# Mutating an antibody Fv against a Spongiibacter HIT domain-containing protein

Target, the HIT domain-containing protein: MSDCIFCQIVAGQLPCHEVYRDDQLLCFMDIAPASNGHCLIIPHEHHDDIFTMSDTLLAAVNQFAGRLAPILKAHCQADGIGVHQLNGAAAGQTVFHYHMHLIPAYPGQSIQIHGRAQGDPQQLADNATALREALATGN

Starting Fv: VH: QITLKESGPTLVKPTQTLTLTCTFSGFSLSKVGVGVSWIRQPPGKALEWLASIFRKDGNSNNPSLKSRLTVTKDTSKNQVVLTMTNMDPVDTATYYCARTESKFDGGNGFDVWGQGTLVTVSS VL: DIQMTQSPSSLSTSVGDRVTITCRASQGIDNFVAWYQQKPGKAPKLLIYAASSLQSGVASRFSGSGSGTDFTFTISSLQPEDVATYFCQQVYDGTWTFGQGTKLEIK

Co-folded model of the target and the binder:
């Protein structure tokens, strides 16, 4: 069995609050969010980090991020969206399956990549539903 | 219509290896997020998850039984096979196979079950 | 290991009564809980997933609530066909642990 938590989520062994899924990508709510609405975008295919990602897969991740970011910003009434990734333990990576963070940002609030507390399950579920519905309607 | 059916021996002797086959229709294990699981229930007792298999190879086995369990699949036949070694009378139970499908609103349950097959382990 | 402690172990009540069954997880499991009904001699049937989402084809008198560690399953008005054993299940950590069950009977 794979030890990668993100591979297990992709496979269906572990649950998530899913925002979006296609043949290449999965997007879901971070359960220990740095701010309300914090999402993760991951490929189905396991890559430890950016250094083995194909150009095509990197493009898919970034294109989806560009599509999701304005929707997330509007949903969370955010002033910006921080787009982050960490590649390698020296850079602060702790889950070794390539992932991109989208984190709603507000004036005067710092972004911490590693959330410290579990989010409210109802809020996580509501966020995922709202974002999923907005993506389906092209909002 | 989605169906699953368990088949295999109904009586095995202690120390023997049990092999059960789950034959299913109406869905495919080639779809990401879809899995087949084995669950057992001793007479009058609680359900116990045994193992799961998904599109990508790699078993997920109950840690308490890990060394005894192997799950394999034949996607062309829509079959999943459970092998359980060193059977003991305490393993007497009804064995079910069931489908799991990832849901966007979280919480994957076992949404379709086979009818189950009783396996008795006795001399 | 995540333990699911279900209460009560058995319950006898009247048709039309409200039935409440609880399940407590040994750690926080978000809303990743399922509820099943099992009639004698039959396989379990999924009723509720994600703590409160009703499975397709399941009667609206069944409901679930809760998050974190404490979860509740409710039958709003008990019907004769609801005589069964009910199980909760955590689906949080990939080990799919079931509660020990609640046997529901009509007195």
């Amino acid at each position: 069995m794979s030890d990668c938590i993100f591979c297990q989520i992709v496979a269906g062994q572990l649950p998530c609050h899913e925002v979006y899924r296609d043949d290449q990508l999965l997007c879901f709510m971070d359960i220990a969010p740095a701010s309300n609405g914090h999402c993760l975008i991951i490929p189905h295919e396991h890559h430890d980090d950016i250094f083995t990602m194909s150009d095509t897969l990197l493009a898919a991740v970034n294109q989806f991020a560009g599509r999701l970011a304005p929707i997330l910003k509007a949903h969370c009434q955010a002033d910006g969206i921080g787009v982050h990734q960490l590649n390698g333990a020296a850079a602060g990576q702790t889950v070794f399956h390539y992932h991109m963070h989208l984190i709603p940002a507000y004036p005067g609030q710092s972004i911490q990549i590693h959330g410290r507390a579990q989010g409210d399950p109802q809020q996580l579920a509501d966020n995922a539903t709202a974002l999923r519905e907005a993506l389906a309607t092209g909002n | 219509q989605i169906t699953l059916k368990e088949s295999g021996p109904t009586l095995v002797k202690p120390t023997q290896t049990l092999t059960l086959t789950c034959t299913f229709s109406g869905f495919s294990l080639s779809k990401v997020g879809v899995g087949v699981s084995w669950i057992r229930q001793p007479p009058g007792k609680a359900l116990e998850w045994l193992a799961s298999i998904f599109r990508k190879d790699g078993n997920s086995n109950n840690p308490s039984l890990k060394s005894r369990l192997t799950v394999t699949k034949d996607t062309s036949k829509n079959q999943v096979v459970l092998t359980m070694t060193n059977m003991d009378p305490v393993d007497t139970a009804t064995y079910y196979c069931a489908r799991t499908e990832s849901k966007f609103d979280g919480g994957n349950g076992f949404d379709v079950w086979g009818q189950g097959t009783l396996v008795t382990v006795s001399s | 290991d995540i333990q699911m402690t279900q209460s009560p172990s058995s319950l006898s009540t009247s048709v039309g009564d409200r039935v409440t069954i609880t399940c407590r997880a040994s750690q926080g499991i978000d809303n990743f809980v399922a509820w099943y009904q099992q009639k004698p001699g039959k396989a379990p049937k999924l009723l509720i997933y994600a703590a409160s989402s009703l499975q397709s084809g399941v009667a609206s008198r069944f409901s679930g609530s809760g998050s974190g560690t404490d979860f509740t399953f409710t039958i709003s008005s008990l019907q004769p066909e609801d005589v069964a054993t009910y199980f909760c299940q955590q689906v949080y950590d990939g080990t799919w642990t079931f509660g020990q069950g609640t046997k529901l009977e009509i007195k």

The Fv sits against target V10 to E18, mostly a loop, and reaches helical P121 and R132. HC and LC mark its heavy and light chains, each numbered sequentially rather than by an antibody scheme. Every structure, gain, loss and tie here is computed, not measured.

## Step 1: LC D to N at position 30

Q: LC D30 hydrogen-bonds to target H17 and rests against H17 and P121. How does N fare?

A: Computed binding goes down sharply, and no reliable pose emerges. N is similar in shape but neutral, so the negative charge probably matters.

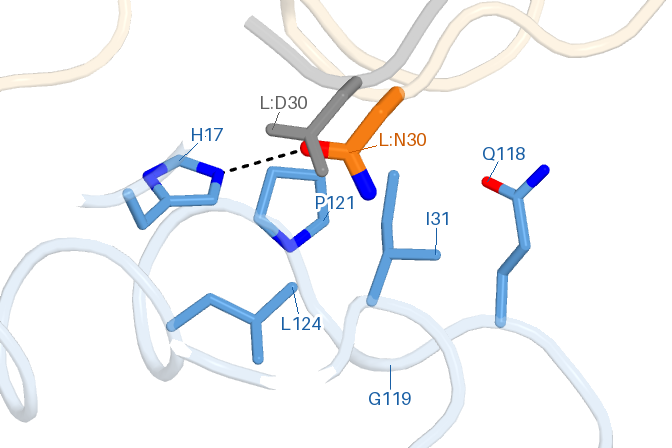
LC D (gray) to N (orange) at position 30, with target residues including H17 and P121 in blue. Here and below, any dashes link polar atoms that lie close in one sampled model; the discussion ignores those that don't recur across predictions.

## Step 2: HC F to I at position 54, LC D to Y at position 30

Q: HC F54 covers target A11 to Q13, and LC D30 meets H17. What if they become I and Y?

A: The pair comes out far behind in the prediction. The pose is uncertain, and the mutations' effects cannot be separated.

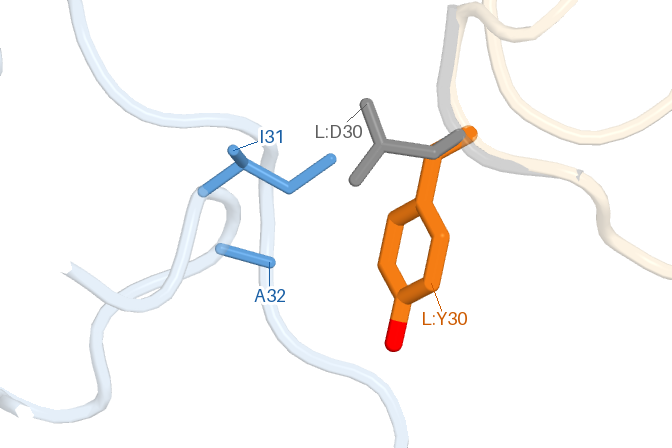
LC D to Y at position 30 near target I31 and A32, old binder overlaid on the new pose.

## Step 3: HC F to K at position 104, D to N at position 105

Q: HC F104 contacts target E18 and R132, with hydrogen bonds from its backbone, while HC D105 grazes R132. What do K and N do?

A: Computed binding goes up, making this the incumbent. HC K104 lies against target R132, HC N105 brushes H17, and LC Y92 gains a hydrogen bond to Q118. These contacts do not clearly explain the gain.

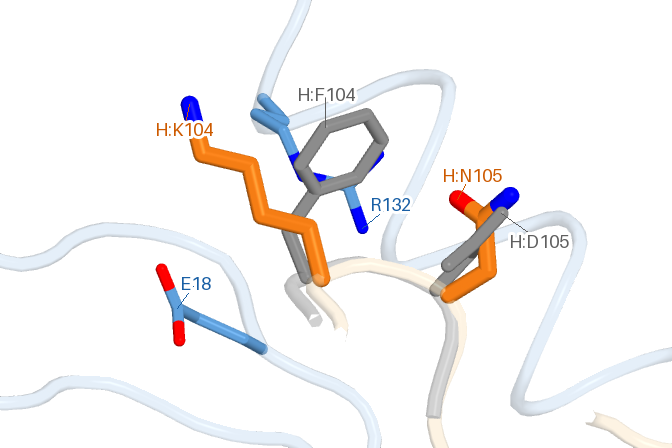
HC F to K at position 104 and D to N at 105, with target E18 and R132.

## Step 4: HC N to M at position 108, LC D to M at position 30

Q: HC N108 hydrogen-bonds to the target's G12 backbone, and LC D30 to H17. What if both become M?

A: Computed binding goes down steeply, with no dependable pose. Losing LC D30 may be explanation enough.

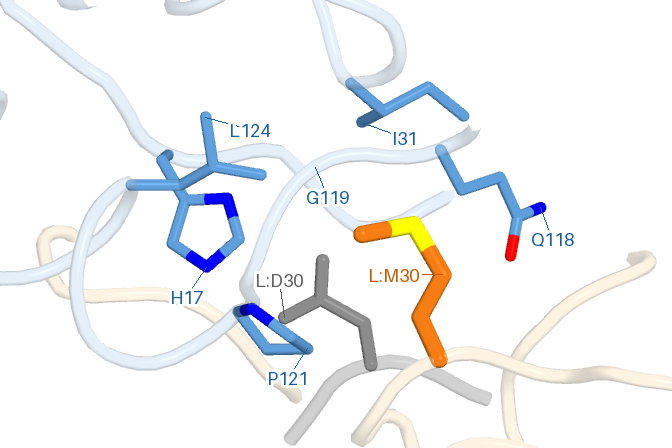
LC D to M at position 30, near target H17 and P121.

## Step 5: HC N to L at position 108

Q: HC N108 bonds to the target's G12 backbone. How does nonpolar L compare?

A: It comes out ahead in the prediction and is kept. HC L108 nestles against target G12, L14 and P15, where hydrophobic packing apparently outweighs the lost hydrogen bond.

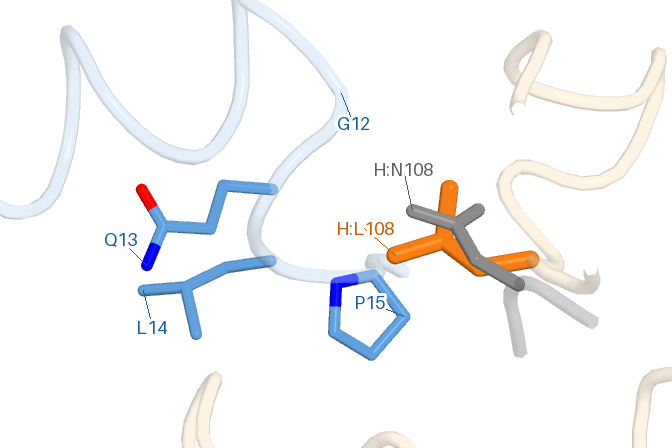
HC N to L at position 108, beside target G12 to P15.

## Step 6: HC S to M at position 102, LC D to R at position 30

Q: HC S102 skims target G12 and R21, and LC D30 meets H17. What follows from M and R?

A: The design falls far behind in the prediction and cannot be placed reliably. Charge reversal at LC position 30 is a plausible cause.

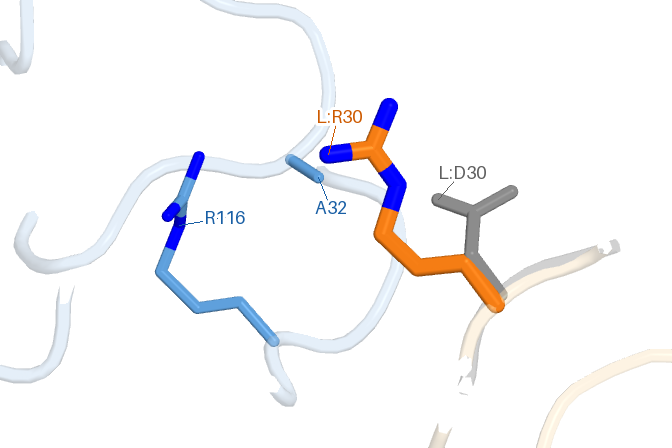
LC D to R at position 30 near target A32 and R116, old binder overlaid on the new pose.

## Step 7: LC D to I at position 30, Y to I at position 92

Q: LC D30 and Y92 hydrogen-bond to target H17 and Q118, respectively. What if both become I?

A: Computed binding goes down heavily, leaving the pose uncertain. An I side chain can form neither bond, which may explain the drop.

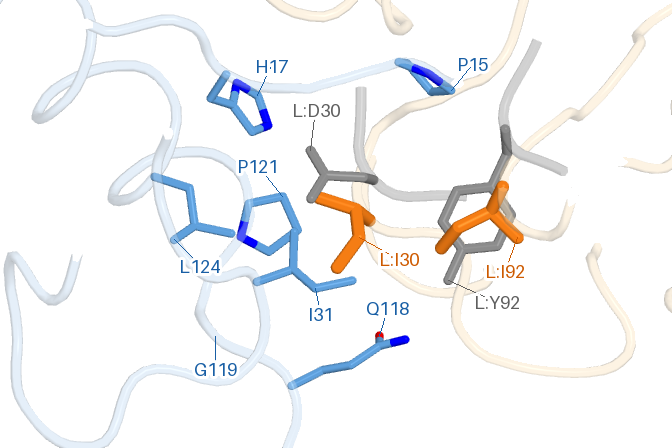
LC D to I at position 30 and Y to I at 92, near target H17 and Q118.

## Step 8: HC G to S at position 33, T to A at position 100

Q: HC G33 shares a backbone hydrogen bond with target A11, and HC T100 grazes G12. How do S and A fare?

A: They come out behind in the prediction. The backbone bond survives, but HC A100 has no lasting contact and HC L108 leaves target G12, suggesting a looser fit.

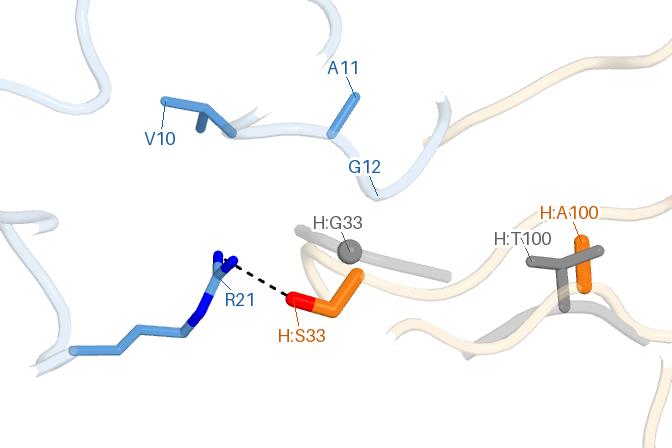
HC G to S at position 33 and T to A at 100, near target A11 and G12.

## Step 9: HC S to Y at position 60, LC D to S at position 30

Q: HC S60 hydrogen-bonds to target Q13, and LC D30 to H17. What happens with Y and S?

A: Computed binding goes down sharply, without a trustworthy pose. The missing carboxylate could account for this, so HC Y60 cannot be judged.

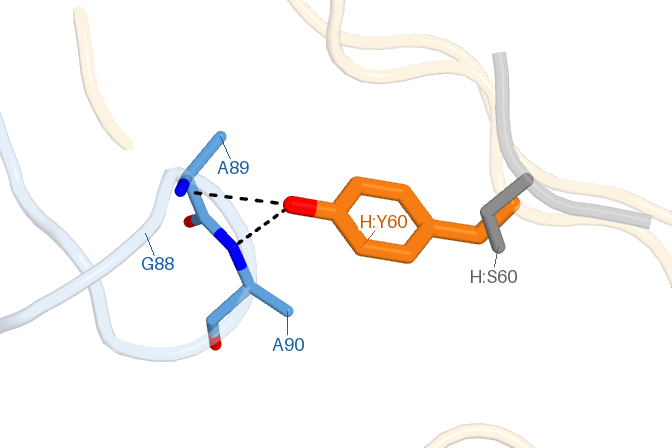
HC S to Y at position 60 near target G88 to A90, old binder overlaid on the new pose.

## Step 10: HC G to I at position 58, K to R at position 104

Q: HC G58 has no consistent contact, and HC K104 now only brushes target E18 and R132. What do I and R bring?

A: Computed binding goes up, and both join the incumbent. HC I58 packs against target C7 and A11. HC R104 bonds through its backbone to R132 and touches R21 despite their like charges. The added nonpolar packing may help, but neither mutation is isolated.

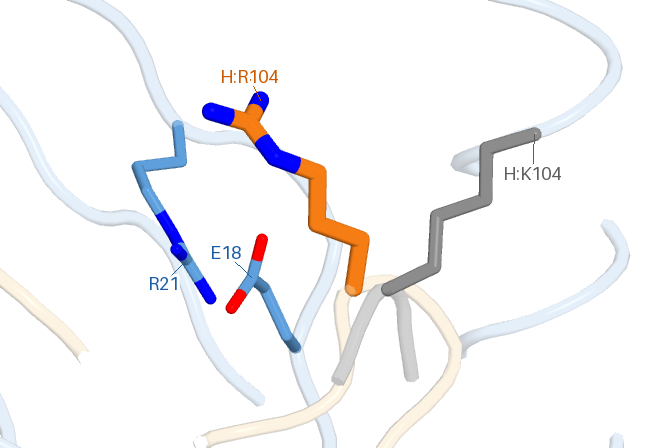
HC K to R at position 104, with target E18 and R21.

## Step 11: HC L to A at position 108, LC D to L at position 30

Q: HC L108 covers target G12, L14 and P15, and LC D30 meets H17. How do A and L compare?

A: They come out far behind in the prediction. HC A108 loses contact, while LC L30 leaves target H17 and lies against I31, Q118, P121 and L124. Both losses may contribute.

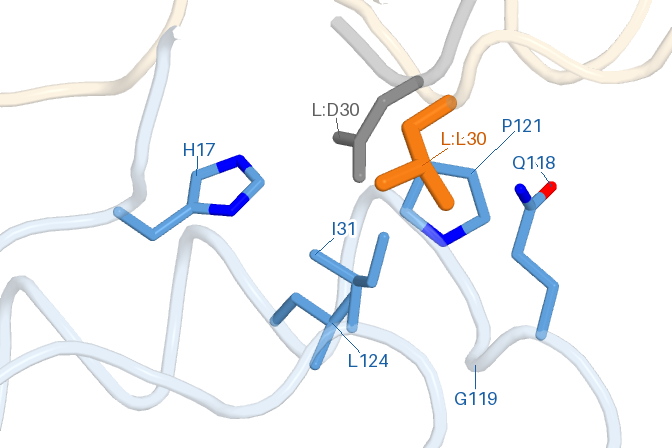
LC D to L at position 30, near target H17, I31 and L124.

## Step 12: HC L to K at position 108

Q: HC L108 sits on target G12, L14 and P15. What does K do there?

A: Computed binding goes down greatly. HC K108 hydrogen-bonds to the target's G12 backbone, as N did, but gives up the packing. This patch seems to prefer a nonpolar partner.

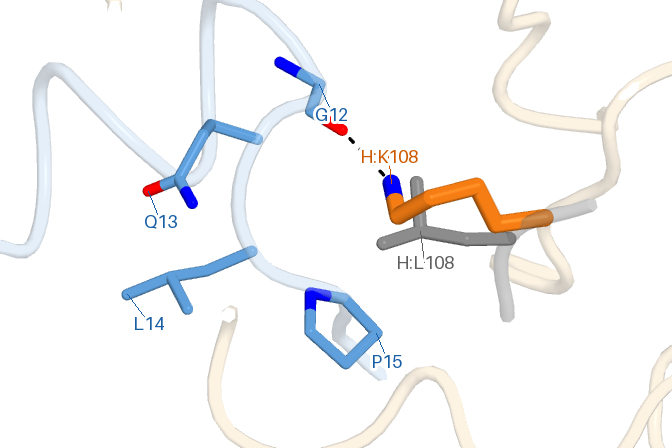
HC L to K at position 108, beside target G12 to P15.

## Step 13: LC D to H at position 30

Q: LC D30 bonds to target H17 and touches P121. How does H fare?

A: It lands far behind in the prediction. LC H30 still hydrogen-bonds to target H17 and touches I31 and P121, but HC backbone bonds to V10 and A11 disappear. A hydrogen bond without the negative charge appears insufficient.

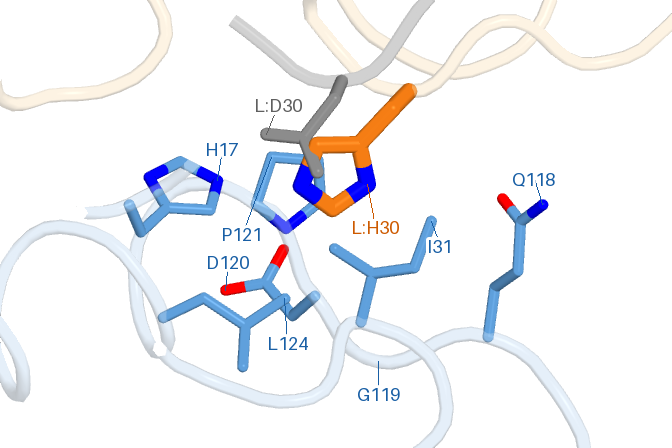
LC D to H at position 30, near target H17, I31 and P121.

## Step 14: HC I to L at position 58

Q: HC I58 rests on target C7 and A11. What changes with its isomer L?

A: Computed binding stays about level, and the incumbent keeps I. HC L58 touches target S2, Q8 and Q13 instead, apparently an even trade.

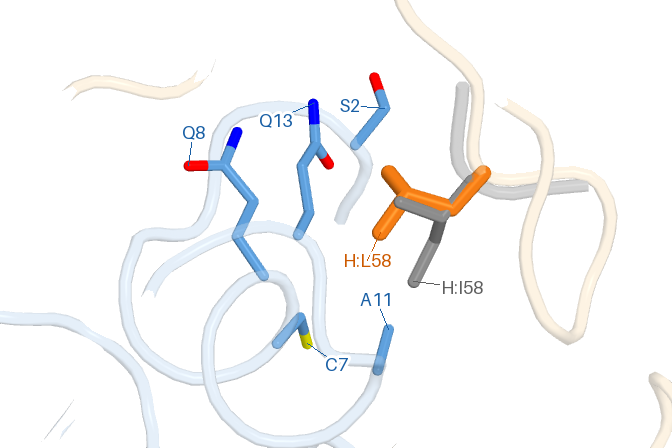
HC I to L at position 58, among target S2, C7, Q8, A11 and Q13.

## Step 15: HC R to S at position 55, G to Y at position 106

Q: HC R55 touches target A11 and forms a salt bridge with E45, while HC G106 skims C16, E18 and R132. What do S and Y do?

A: Computed binding goes down. HC Y106 hydrogen-bonds to target T129 and R132, but HC S55 loses contact and backbone bonds to V10 and A11 vanish. The losses probably outweigh the gains.

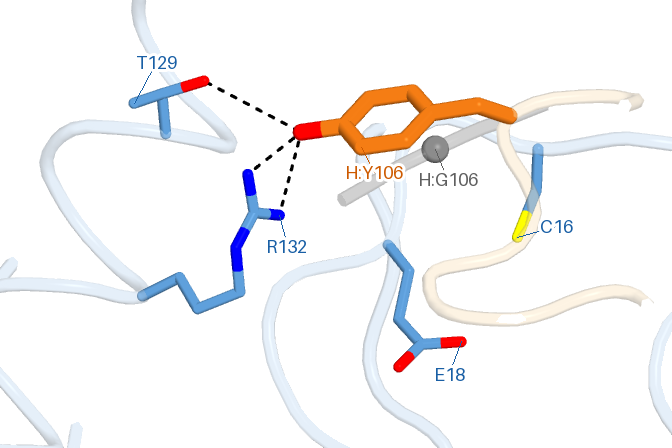
HC G to Y at position 106, near target T129 and R132.

## Step 16: HC F to Y at position 54, R to F at position 55

Q: HC F54 covers target A11 to Q13, and HC R55 meets A11 and E45. How do Y and F compare?

A: The pair comes out ahead in the prediction and is kept. HC Y54 retains the packing and adds hydrogen bonds to target Q13 and the G12 backbone. HC F55 lies on V10 and A11. Together these seem to more than repay the lost salt bridge.

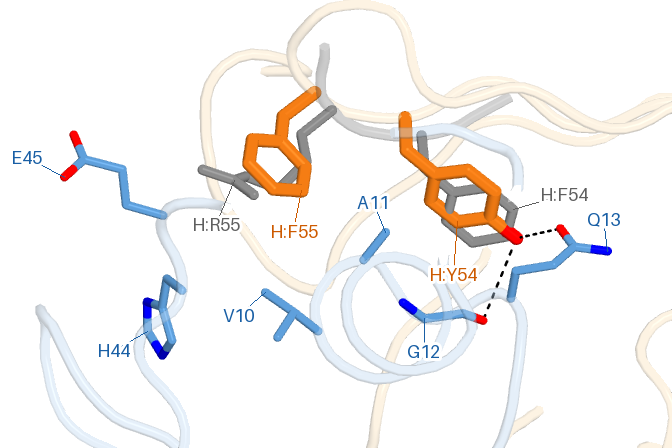
HC F to Y at position 54 and R to F at 55, with target V10 to Q13 and E45.

## The final design

The last incumbent is the best overall, far ahead of the start in the prediction. It carries HC Y54, F55, I58, R104, N105 and L108, with LC unchanged.

Final Fv: VH: QITLKESGPTLVKPTQTLTLTCTFSGFSLSKVGVGVSWIRQPPGKALEWLASIYFKDINSNNPSLKSRLTVTKDTSKNQVVLTMTNMDPVDTATYYCARTESKRNGGLGFDVWGQGTLVTVSS VL: DIQMTQSPSSLSTSVGDRVTITCRASQGIDNFVAWYQQKPGKAPKLLIYAASSLQSGVASRFSGSGSGTDFTFTISSLQPEDVATYFCQQVYDGTWTFGQGTKLEIK

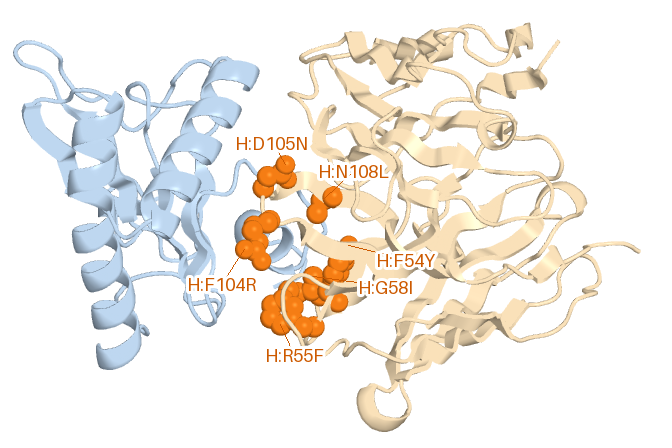
The final complex, target pale blue and binder pale orange, with mutated side chains as orange spheres.

## What this target wants

The predictions favor D at LC position 30, facing target H17, and nonpolar L at HC position 108, against L14 and P15. Single mutations support both.

Paired mutations suggest aromatics at HC positions 54 and 55 over target V10 to Q13, and an aliphatic residue at HC position 58, where I and L perform alike. HC R104 and N105 also arrive in pairs, so their individual worth is unknown. LC F32 and W96, never varied, add aromatic packing along the target loop, while HC G33, N105 and G106 bond to the target's backbone.

The predictions disfavor replacing LC D30, even with N or H, and trading the packing of HC L108 for a hydrogen bond.